The target is the Rho termination factor N-terminal domain-containing protein from Pseudovibrio.

Target sequence: MSKTMWIASLYGLKIPASVLGGEEVKELDPGEAIEVPDGYGTHLIEDGLAYEAEEPETEPVSGGGSDDAYSAMSKDELEEVAEELGYKPPGNIKEGTLRNKVRKLVSEKFAKLEAKAKEIGIEAQDDWTIEEYEAAIQEASK

Starting minibinder sequence: DDDDDDDDDAARAILAAIASLLGLDSKDKLLKIGDKYGLNVKSFVKNYNKYKKKKDHRDAARIMLTRMIEKLKELIQQQ

Predicted complex (target, then binder):
Amino acid sequence: MSKTMWIASLYGLKIPASVLGGEEVKELDPGEAIEVPDGYGTHLIEDGLAYEAEEPETEPVSGGGSDDAYSAMSKDELEEVAEELGYKPPGNIKEGTLRNKVRKLVSEKFAKLEAKAKEIGIEAQDDWTIEEYEAAIQEASK
Amino acid sequence: DDDDDDDDDAARAILAAIASLLGLDSKDKLLKIGDKYGLNVKSFVKNYNKYKKKKDHRDAARIMLTRMIEKLKELIQQQ
């Protein structure tokens, strides 16, 4: 009897049928978790092709709400984004809590950038990234 | 219905652009490399295209694409 583990991938997965004992390749989207044999999952993680994921909750609404890039990110990747936004998460933070915190931090960063742009008279665009906002503010502040 | 066709065209264009950036002859070669290593490159590109259209998610989408390209470069060099 082999051990299993839960994995997901930023890149999505195509798992050969022989791994899961089925007839077809199992295709998964970025961030979609699946239970696989421990040896298979460990191999992918060692090569940087997957990350260890939490067993999905059984509530159906969570799947419908995971339609964004943050849903595809590992905890380590979320920590990297948080630190770029000036927040260092505690080491014991739950991944779901961190994911929601990162979404909030991005929204707050945009709100601050929008307020700054309005203060100095820049006509901001709805589709700007953080980087585009910052560049526009820097240019106007010369 | 029309939205599905437009998304497929965008995904194919992104696949071709990634293949060209990586020095590959075609998007089919890119997909075969993904299949060899158990990655779902076609699904990744479709989701990337969807995420980059969302204001608060475009920065995260850019990070995802950068990491995909870096990983694919690494895998190609291992061949």
């Amino acid at each position: 009897m082999s051990k299993t583990m839960w994995i997901a991938s930023l890149y999505g997965l195509k798992i050969p049928a022989s791994v899961l004992g089925g007839e077809e390749v199992k295709e998964l989207d970025p961030g979609e978790a699946i239970e696989v044999p421990d040896g298979y999952g460990t191999h992918l993680i060692e090569d940087g092709l997957a990350y260890e994921a939490e067993e999905p909750e059984t509530e159906p609404v969570s799947g419908g709400g995971s339609d964004d890039a943050y849903s595809a990110m590992s905890k380590d990747e979320l920590e990297e984004v948080a630190e770029e936004l000036g927040y260092k998460p505690p080491g014991n933070i739950k991944e779901g809590t961190l994911r929601n915190k990162v979404r909030k931090l991005v929204s707050e960063k945009f709100a601050k950038l929008e307020a700054k742009a309005k203060e100095i008279g820049i006509e901001a665009q709805d589709d700007w990234t953080i980087e585009e906002y910052e560049a526009a503010i820097q240019e106007a502040s010369k | 219905d029309d939205d599905d066709d437009d998304d497929d065209d965008a995904a194919r264009a992104i696949l071709a652009a990634i293949a060209s950036l990586l020095g590959l002859d075609s998007k089919d070669k890119l997909l075969k490399i993904g299949d060899k290593y158990g990655l779902n490159v076609k699904s990744f590109v479709k989701n990337y295209n969807k995420y980059k259209k969302k204001k608060d998610h475009r920065d995260a989408a850019r990070i995802m694409l950068t990491r995909m390209i870096e990983k694919l470069k690494e895998l190609i060099q291992q061949q």

All structures here are computed, and every statement about binding is a prediction drawn from them, not a measurement.

The first design makes the binder mutations Asn40Phe, Lys55Arg, Arg58Asn and Leu75Trp, and is predicted to bind far worse than the starting sequence, which serves as the reference. In the reference, the loop residue Asn40 hydrogen bonds to the target backbone at Tyr11, Gly12 and Leu28. A phenyl ring may fit poorly in this close, polar setting, but the variant has no reliable binding pose, and the mutations cannot be judged separately.

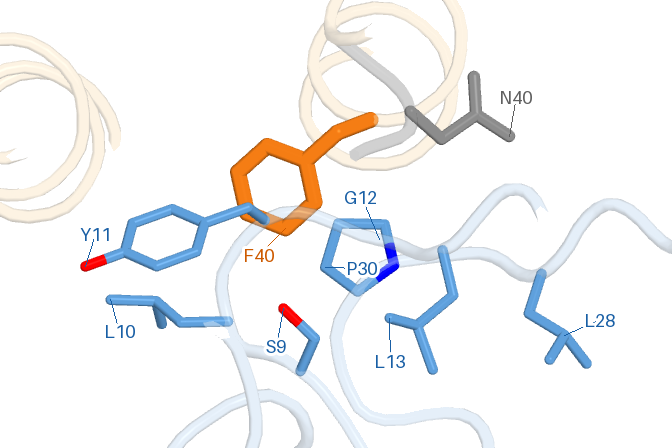
Asn40Phe laid onto the reference pose near target Tyr11, Gly12 and Leu28, with the old side chain gray, the new one orange and target residues blue. In every panel, a dashed line is a polar contact in that particular model; the description keeps to bonds found in a majority of the models.

Combining Asn47Tyr, Ala60Met, Arg62Leu and Met64Tyr gives a design that comes out behind in the prediction. On the binder's fourth helix, Met60 reaches beyond target Tyr70 to Met73 and Val81, while Tyr64 trades target Ala69 and Ala72 for Met73. Leu62 gives up the salt bridge to target Glu131, and Tyr47 keeps the existing contact with target Pro30. Binder Ile63 also loses target Met73, so the added bulk may largely redistribute packing while an ion pair is sacrificed.

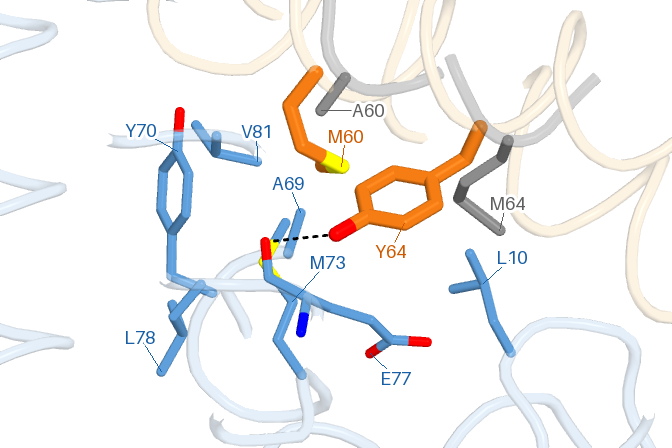
Met64Tyr and Ala60Met among target Leu10, Ala69, Tyr70, Met73 and Val81.

With Lys50Tyr, Asp59Leu, Ala61Ile and Leu75Tyr, predicted binding is far worse. The reference uses Lys50 for a salt bridge to target Asp67, and Asp59, near the start of the fourth helix, for a hydrogen bond to the backbone of target Ile130. Removing these charged groups plausibly contributes, although the new contacts cannot be modelled with confidence.

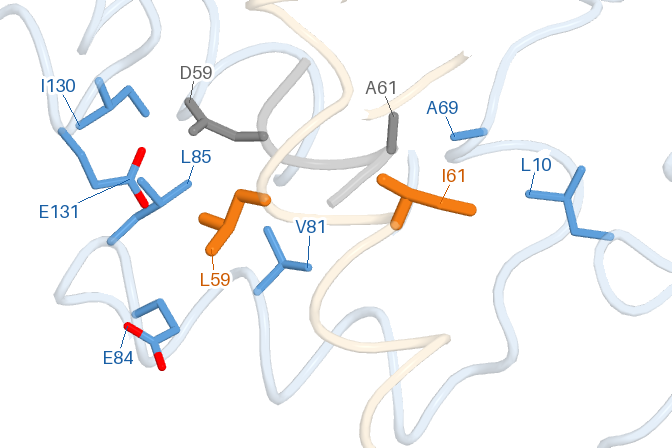
Asp59Leu and Ala61Ile with target Ala69, Val81, Ile130 and Glu131.

The set Tyr37Phe, Ser43Glu, His57Tyr and Ala60Val is predicted to be very harmful. Binder Ser43, in the third helix, originally hydrogen bonds to target Asp29, so a glutamate there could bring like charges together. Binder His57 and Ala60 both lie against target Tyr70. No dependable pose emerges to show which change matters.

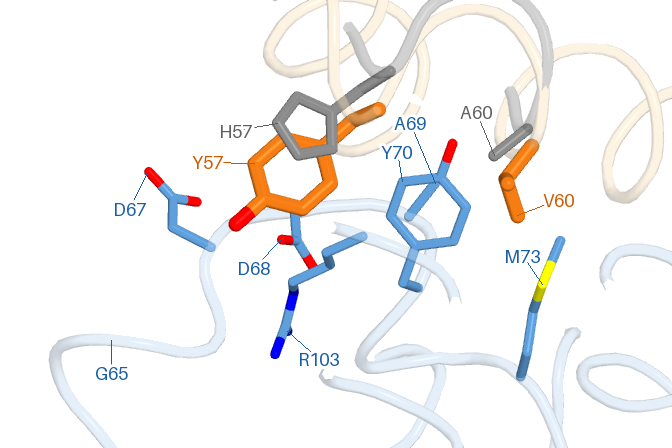
His57Tyr and Ala60Val on the reference pose, beside target Asp68, Ala69 and Tyr70.

A design carrying Gly38Val, Leu39Met, Asn47Ala and Met64Leu falls far behind in the prediction and cannot be placed reliably on the target. In the reference loop, Gly38 pairs its backbone with that of target Lys14, and Leu39 rests on target Tyr11 and Leu49. Valine allows fewer backbone conformations than glycine and might disturb this pairing, though the other mutations could equally be responsible.

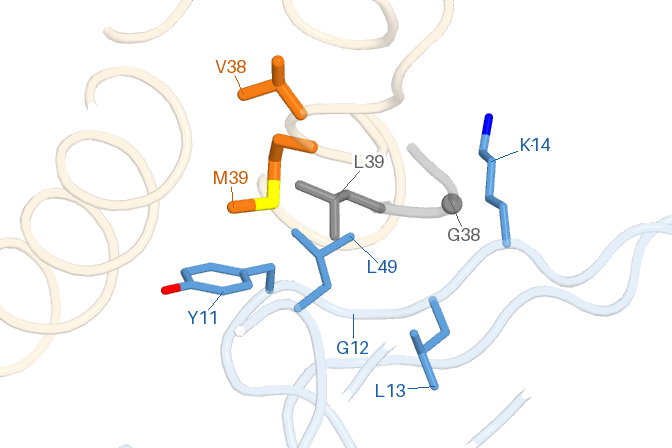
Leu39Met and Gly38Val on the reference pose, near target Tyr11, Lys14 and Leu49.

Leu39Met, Asn40Ile, Lys54Glu and Lys71Gly together are predicted to make binding much worse. Lys54Glu reverses a charge that pairs with target Asp67, Lys71Gly removes a side chain lying across target Tyr11, Gly48 and Leu49, and Asn40Ile takes a polar group from the binder loop. Each is a plausible cost, but the variant's position is too uncertain to confirm any.

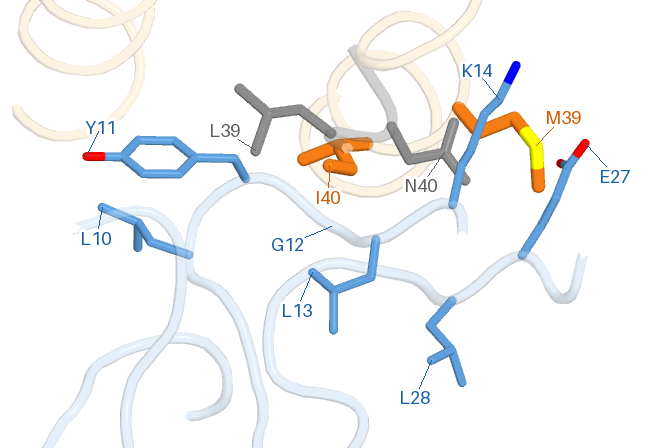
Asn40Ile and Leu39Met on the reference pose, with target Tyr11, Gly12, Lys14 and Leu28.

The next design, with Asp35Ser, Ala60Leu, Arg62Lys and Lys71Arg, is predicted to bind far worse and yields no trustworthy complex. Serine cannot keep the salt bridge between binder Asp35 and target Lys14. Lys71Arg preserves charge, but its broader tip may not reproduce the lysine's packing or its hydrogen bond to the backbone of target Asp47.

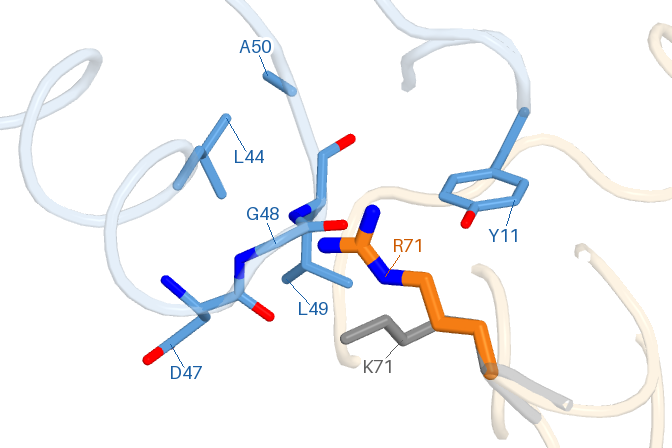
Lys71Arg on the reference pose, near target Tyr11, Asp47, Gly48 and Leu49.

On its own, Leu39Met is predicted to be very harmful. The leucine's contacts with target Tyr11 and Leu49 give way to an uncertain pose. Methionine is also hydrophobic and similar in size, so the contacts do not explain so large a loss. The result does caution against blaming the accompanying mutations in the earlier designs containing Leu39Met.

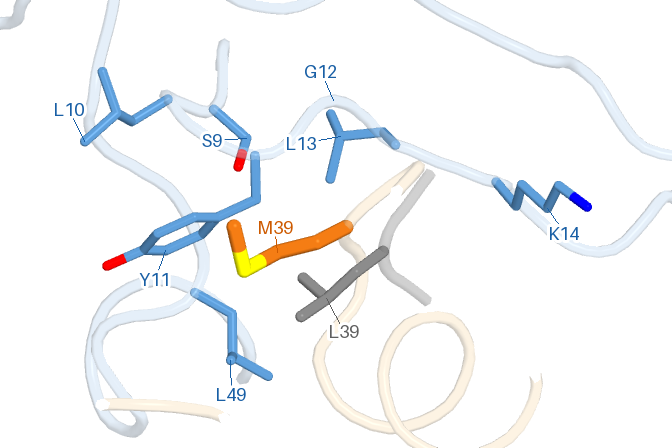
Leu39Met on the reference pose, beside target Tyr11, Leu13 and Leu49.

Introducing Tyr37Val, Leu39Thr, Asp59Val and Arg67Tyr leaves the design far behind in the prediction, with no well-defined placement. Binder Arg67, on the fourth helix, forms salt bridges to target Glu77 and Glu80 that tyrosine cannot supply. Threonine also offers less hydrophobic surface to target Tyr11 and Leu49, so several losses may combine.

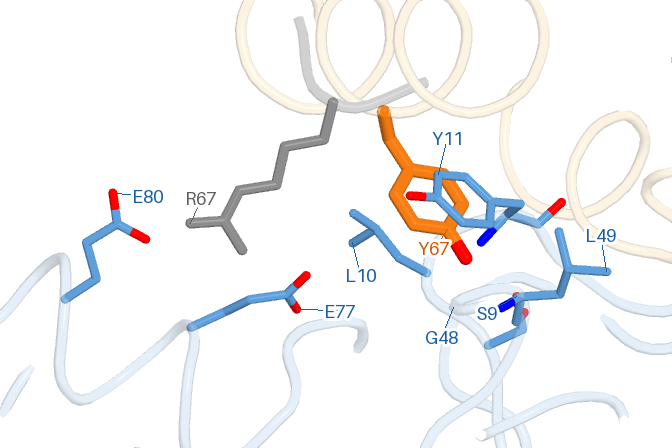
Arg67Tyr on the reference pose, with target Leu10, Glu77 and Glu80.

The single mutation Arg67Glu is predicted to make binding far worse. It puts a negative charge where the arginine meets target Leu10, Glu77 and Glu80. Although the new complex cannot be modelled reliably, exchanging attraction to these glutamates for repulsion is a likely cause. The starting sequence remains the reference.

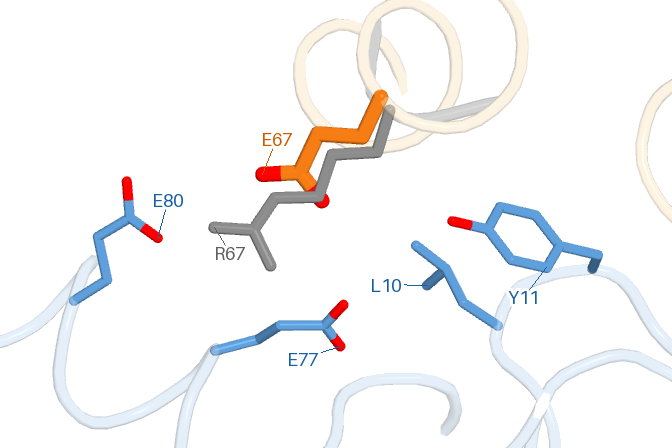
Arg67Glu on the reference pose, near target Leu10, Tyr11, Glu77 and Glu80.

With Ile63Arg, one helical turn from binder Arg67, the design is predicted to bind better. The isoleucine touches target Met73, whereas the arginine forms salt bridges to target Glu80 and Glu84 and lies along Val81. Arginine appears to suit this surface because its aliphatic stem covers a hydrophobic residue while its charged tip reaches the acidic ones. Ile63Arg is carried forward in the new reference.

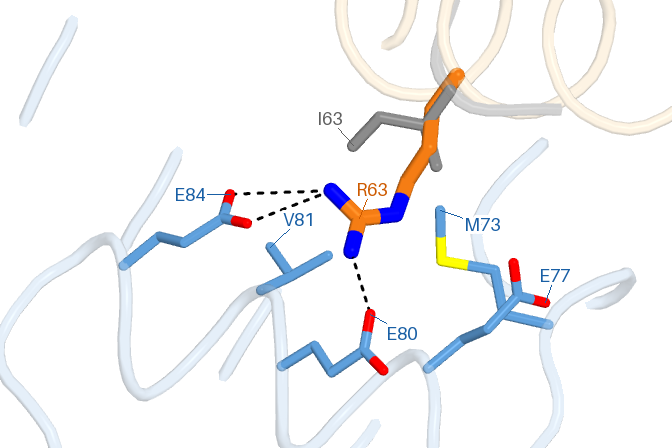
Ile63Arg with target Met73, Glu80, Val81 and Glu84.

Adding Leu39Met, Asn47Ser, Tyr51Trp and Asp56Asn produces a design that comes out ahead in the prediction. On the third helix, Trp51 keeps the tyrosine's contacts with target Asp67, Asp68 and Ala69, and its larger ring also reaches Pro30 and Ala72. In the following loop, Asn56 retains a backbone hydrogen bond to target Tyr70 and touches Val106 as well as Ser107. Binder Met39 and Ser47 keep their predecessors' partners. The salt bridge to target Asp67 passes from binder Lys50 to Lys54, and binder Asn40 loses its backbone bond to target Gly12.

The broader packing at binder positions 51 and 56 may account for the gain, but neither mutation is isolated. Leu39Met, predicted to be so damaging in the starting sequence, is accommodated here, which suggests that its effect depends on the rest of the interface. All four mutations join Ile63Arg in the reference.

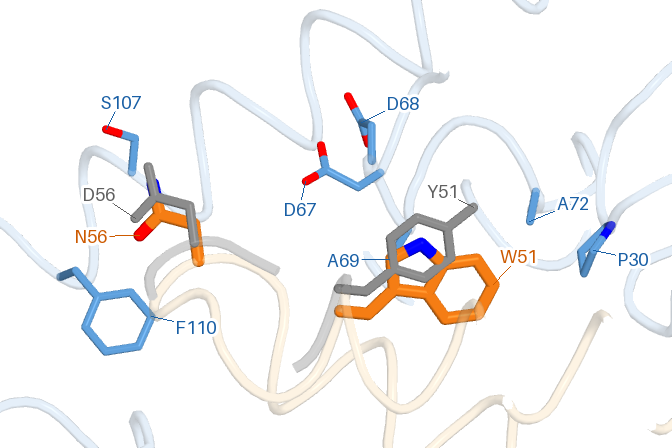
Tyr51Trp and Asp56Asn with target Pro30, Asp67, Ala69, Ala72 and Ser107.

Met64Trp, in the fourth helix, is predicted to be harmful. The tryptophan keeps target Leu10 and Met73, reaches Glu77, and hydrogen bonds to the backbone of Ala69, which the methionine packs against. Elsewhere, however, binder Lys54 loses its salt bridge to target Asp67, and binder Arg58 and Arg63 lose contact with target Thr129 and Val81, respectively. The large ring seems to gain local contacts at the expense of the wider fit.

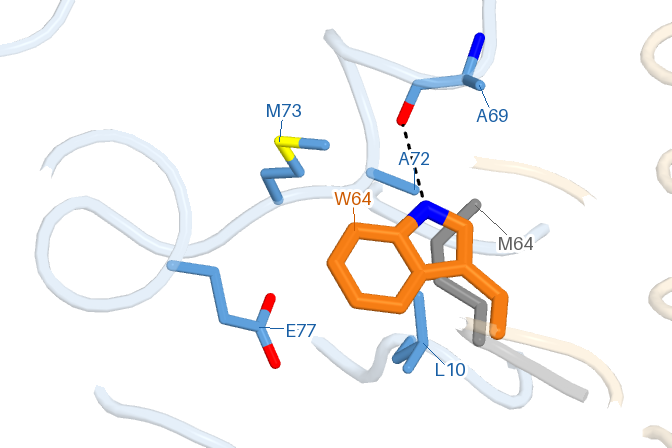
Met64Trp among target Leu10, Ala69, Met73 and Glu77.

Near the binder's C-terminus, Gln78Arg is predicted to be harmless, leaving binding about the same. The glutamine has no consistent partner, and the arginine only grazes target Asp47. Binder Asn40 regains its backbone bond to target Gly12 without evident benefit. A complementary charge probably adds little at the fringe of the interface, and the mutation is not retained.

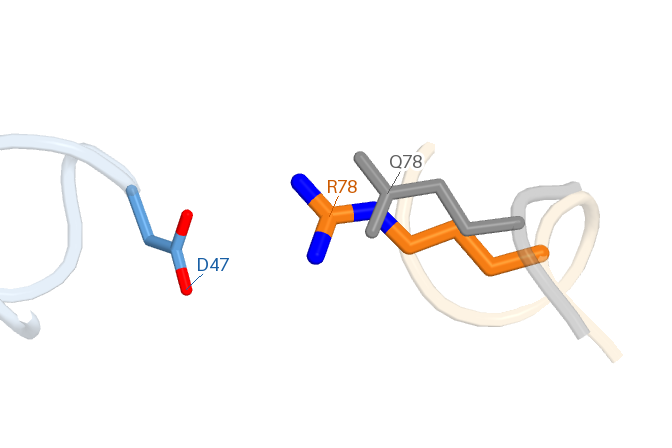
Gln78Arg and target Asp47.

The design with Met39Trp is predicted to bind worse than the reference. This loop residue still contacts target Tyr11 and Leu49 and adds a hydrogen bond to the Leu49 backbone, while other hydrogen bonds form to target Tyr11 and Gly12. Against this, binder Ser47, Arg67 and Lys71 lose their packing with target Pro30, Leu10 and Tyr11, respectively. The new bonds apparently do not repay the disturbed packing.

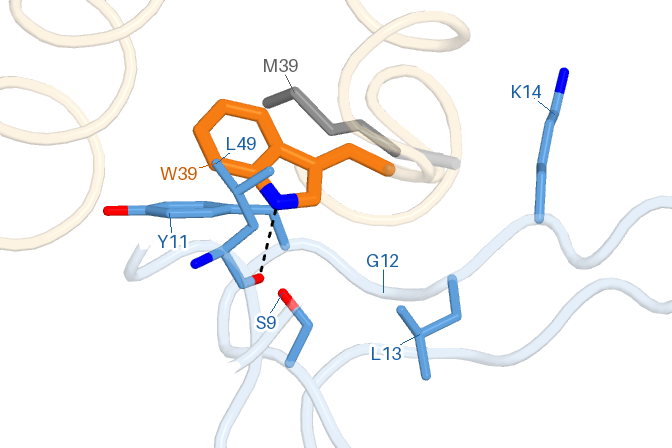
Met39Trp beside target Tyr11, Gly12 and Leu49.

Asn40Thr, Lys50Asn, Trp51Ile and Arg58Lys together put the design far behind in the prediction. Isoleucine is unlikely to span the surface that Trp51 covers, and lysine may not match the contacts of Arg58 with target Asp126, Asp127 and Thr129. The hydrogen-bonded loop at binder position 40 also changes, and without a credible pose the loss cannot be apportioned.

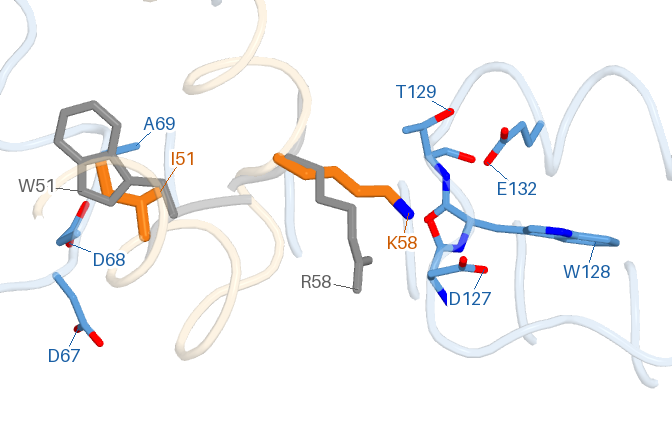
Trp51Ile and Arg58Lys on the reference pose, near target Asp67, Ala69, Asp127 and Thr129.

The best design overall carries Leu39Met, Asn47Ser, Tyr51Trp, Asp56Asn and Ile63Arg. Its interface is modelled with confidence, and it is predicted to bind far better than the starting sequence.

Final sequence: DDDDDDDDDAARAILAAIASLLGLDSKDKLLKIGDKYGMNVKSFVKSYNKWKKKKNHRDAARRMLTRMIEKLKELIQQQ

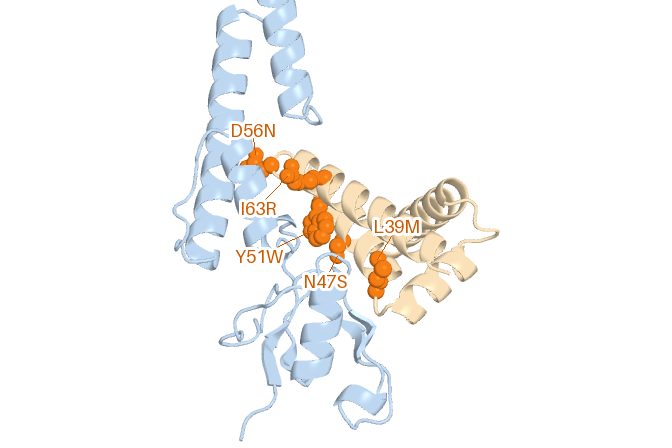
The whole final complex, with the target pale blue, the binder pale orange and the side chains that differ from the start as orange spheres.

The predictions most clearly favor arginines at binder positions 63 and 67, facing the acidic patch of target Glu77, Glu80 and Glu84. Single mutations support both choices. Next to them, the favored design covers target Leu10, Tyr11, Leu49 and Met73 with binder Met39, Phe44, Met64, Met68 and the stem of Lys71. It also has a broad aromatic ring at position 51 and a neutral amide at 56, although these are supported only as part of a group. Binder Gly38 and Asn40 pair with the target backbone, while binder Asp35, Lys54 and Lys55 form salt bridges to target Lys14, Asp67 and Glu114. These seem worth preserving, though none is mutated alone.

The predictions disfavor a negative charge at binder position 67 and tryptophan at 39 or 64, where new local contacts come with losses elsewhere. They also favor caution with seemingly conservative changes at position 39, where the outcome for methionine depends on the surrounding design.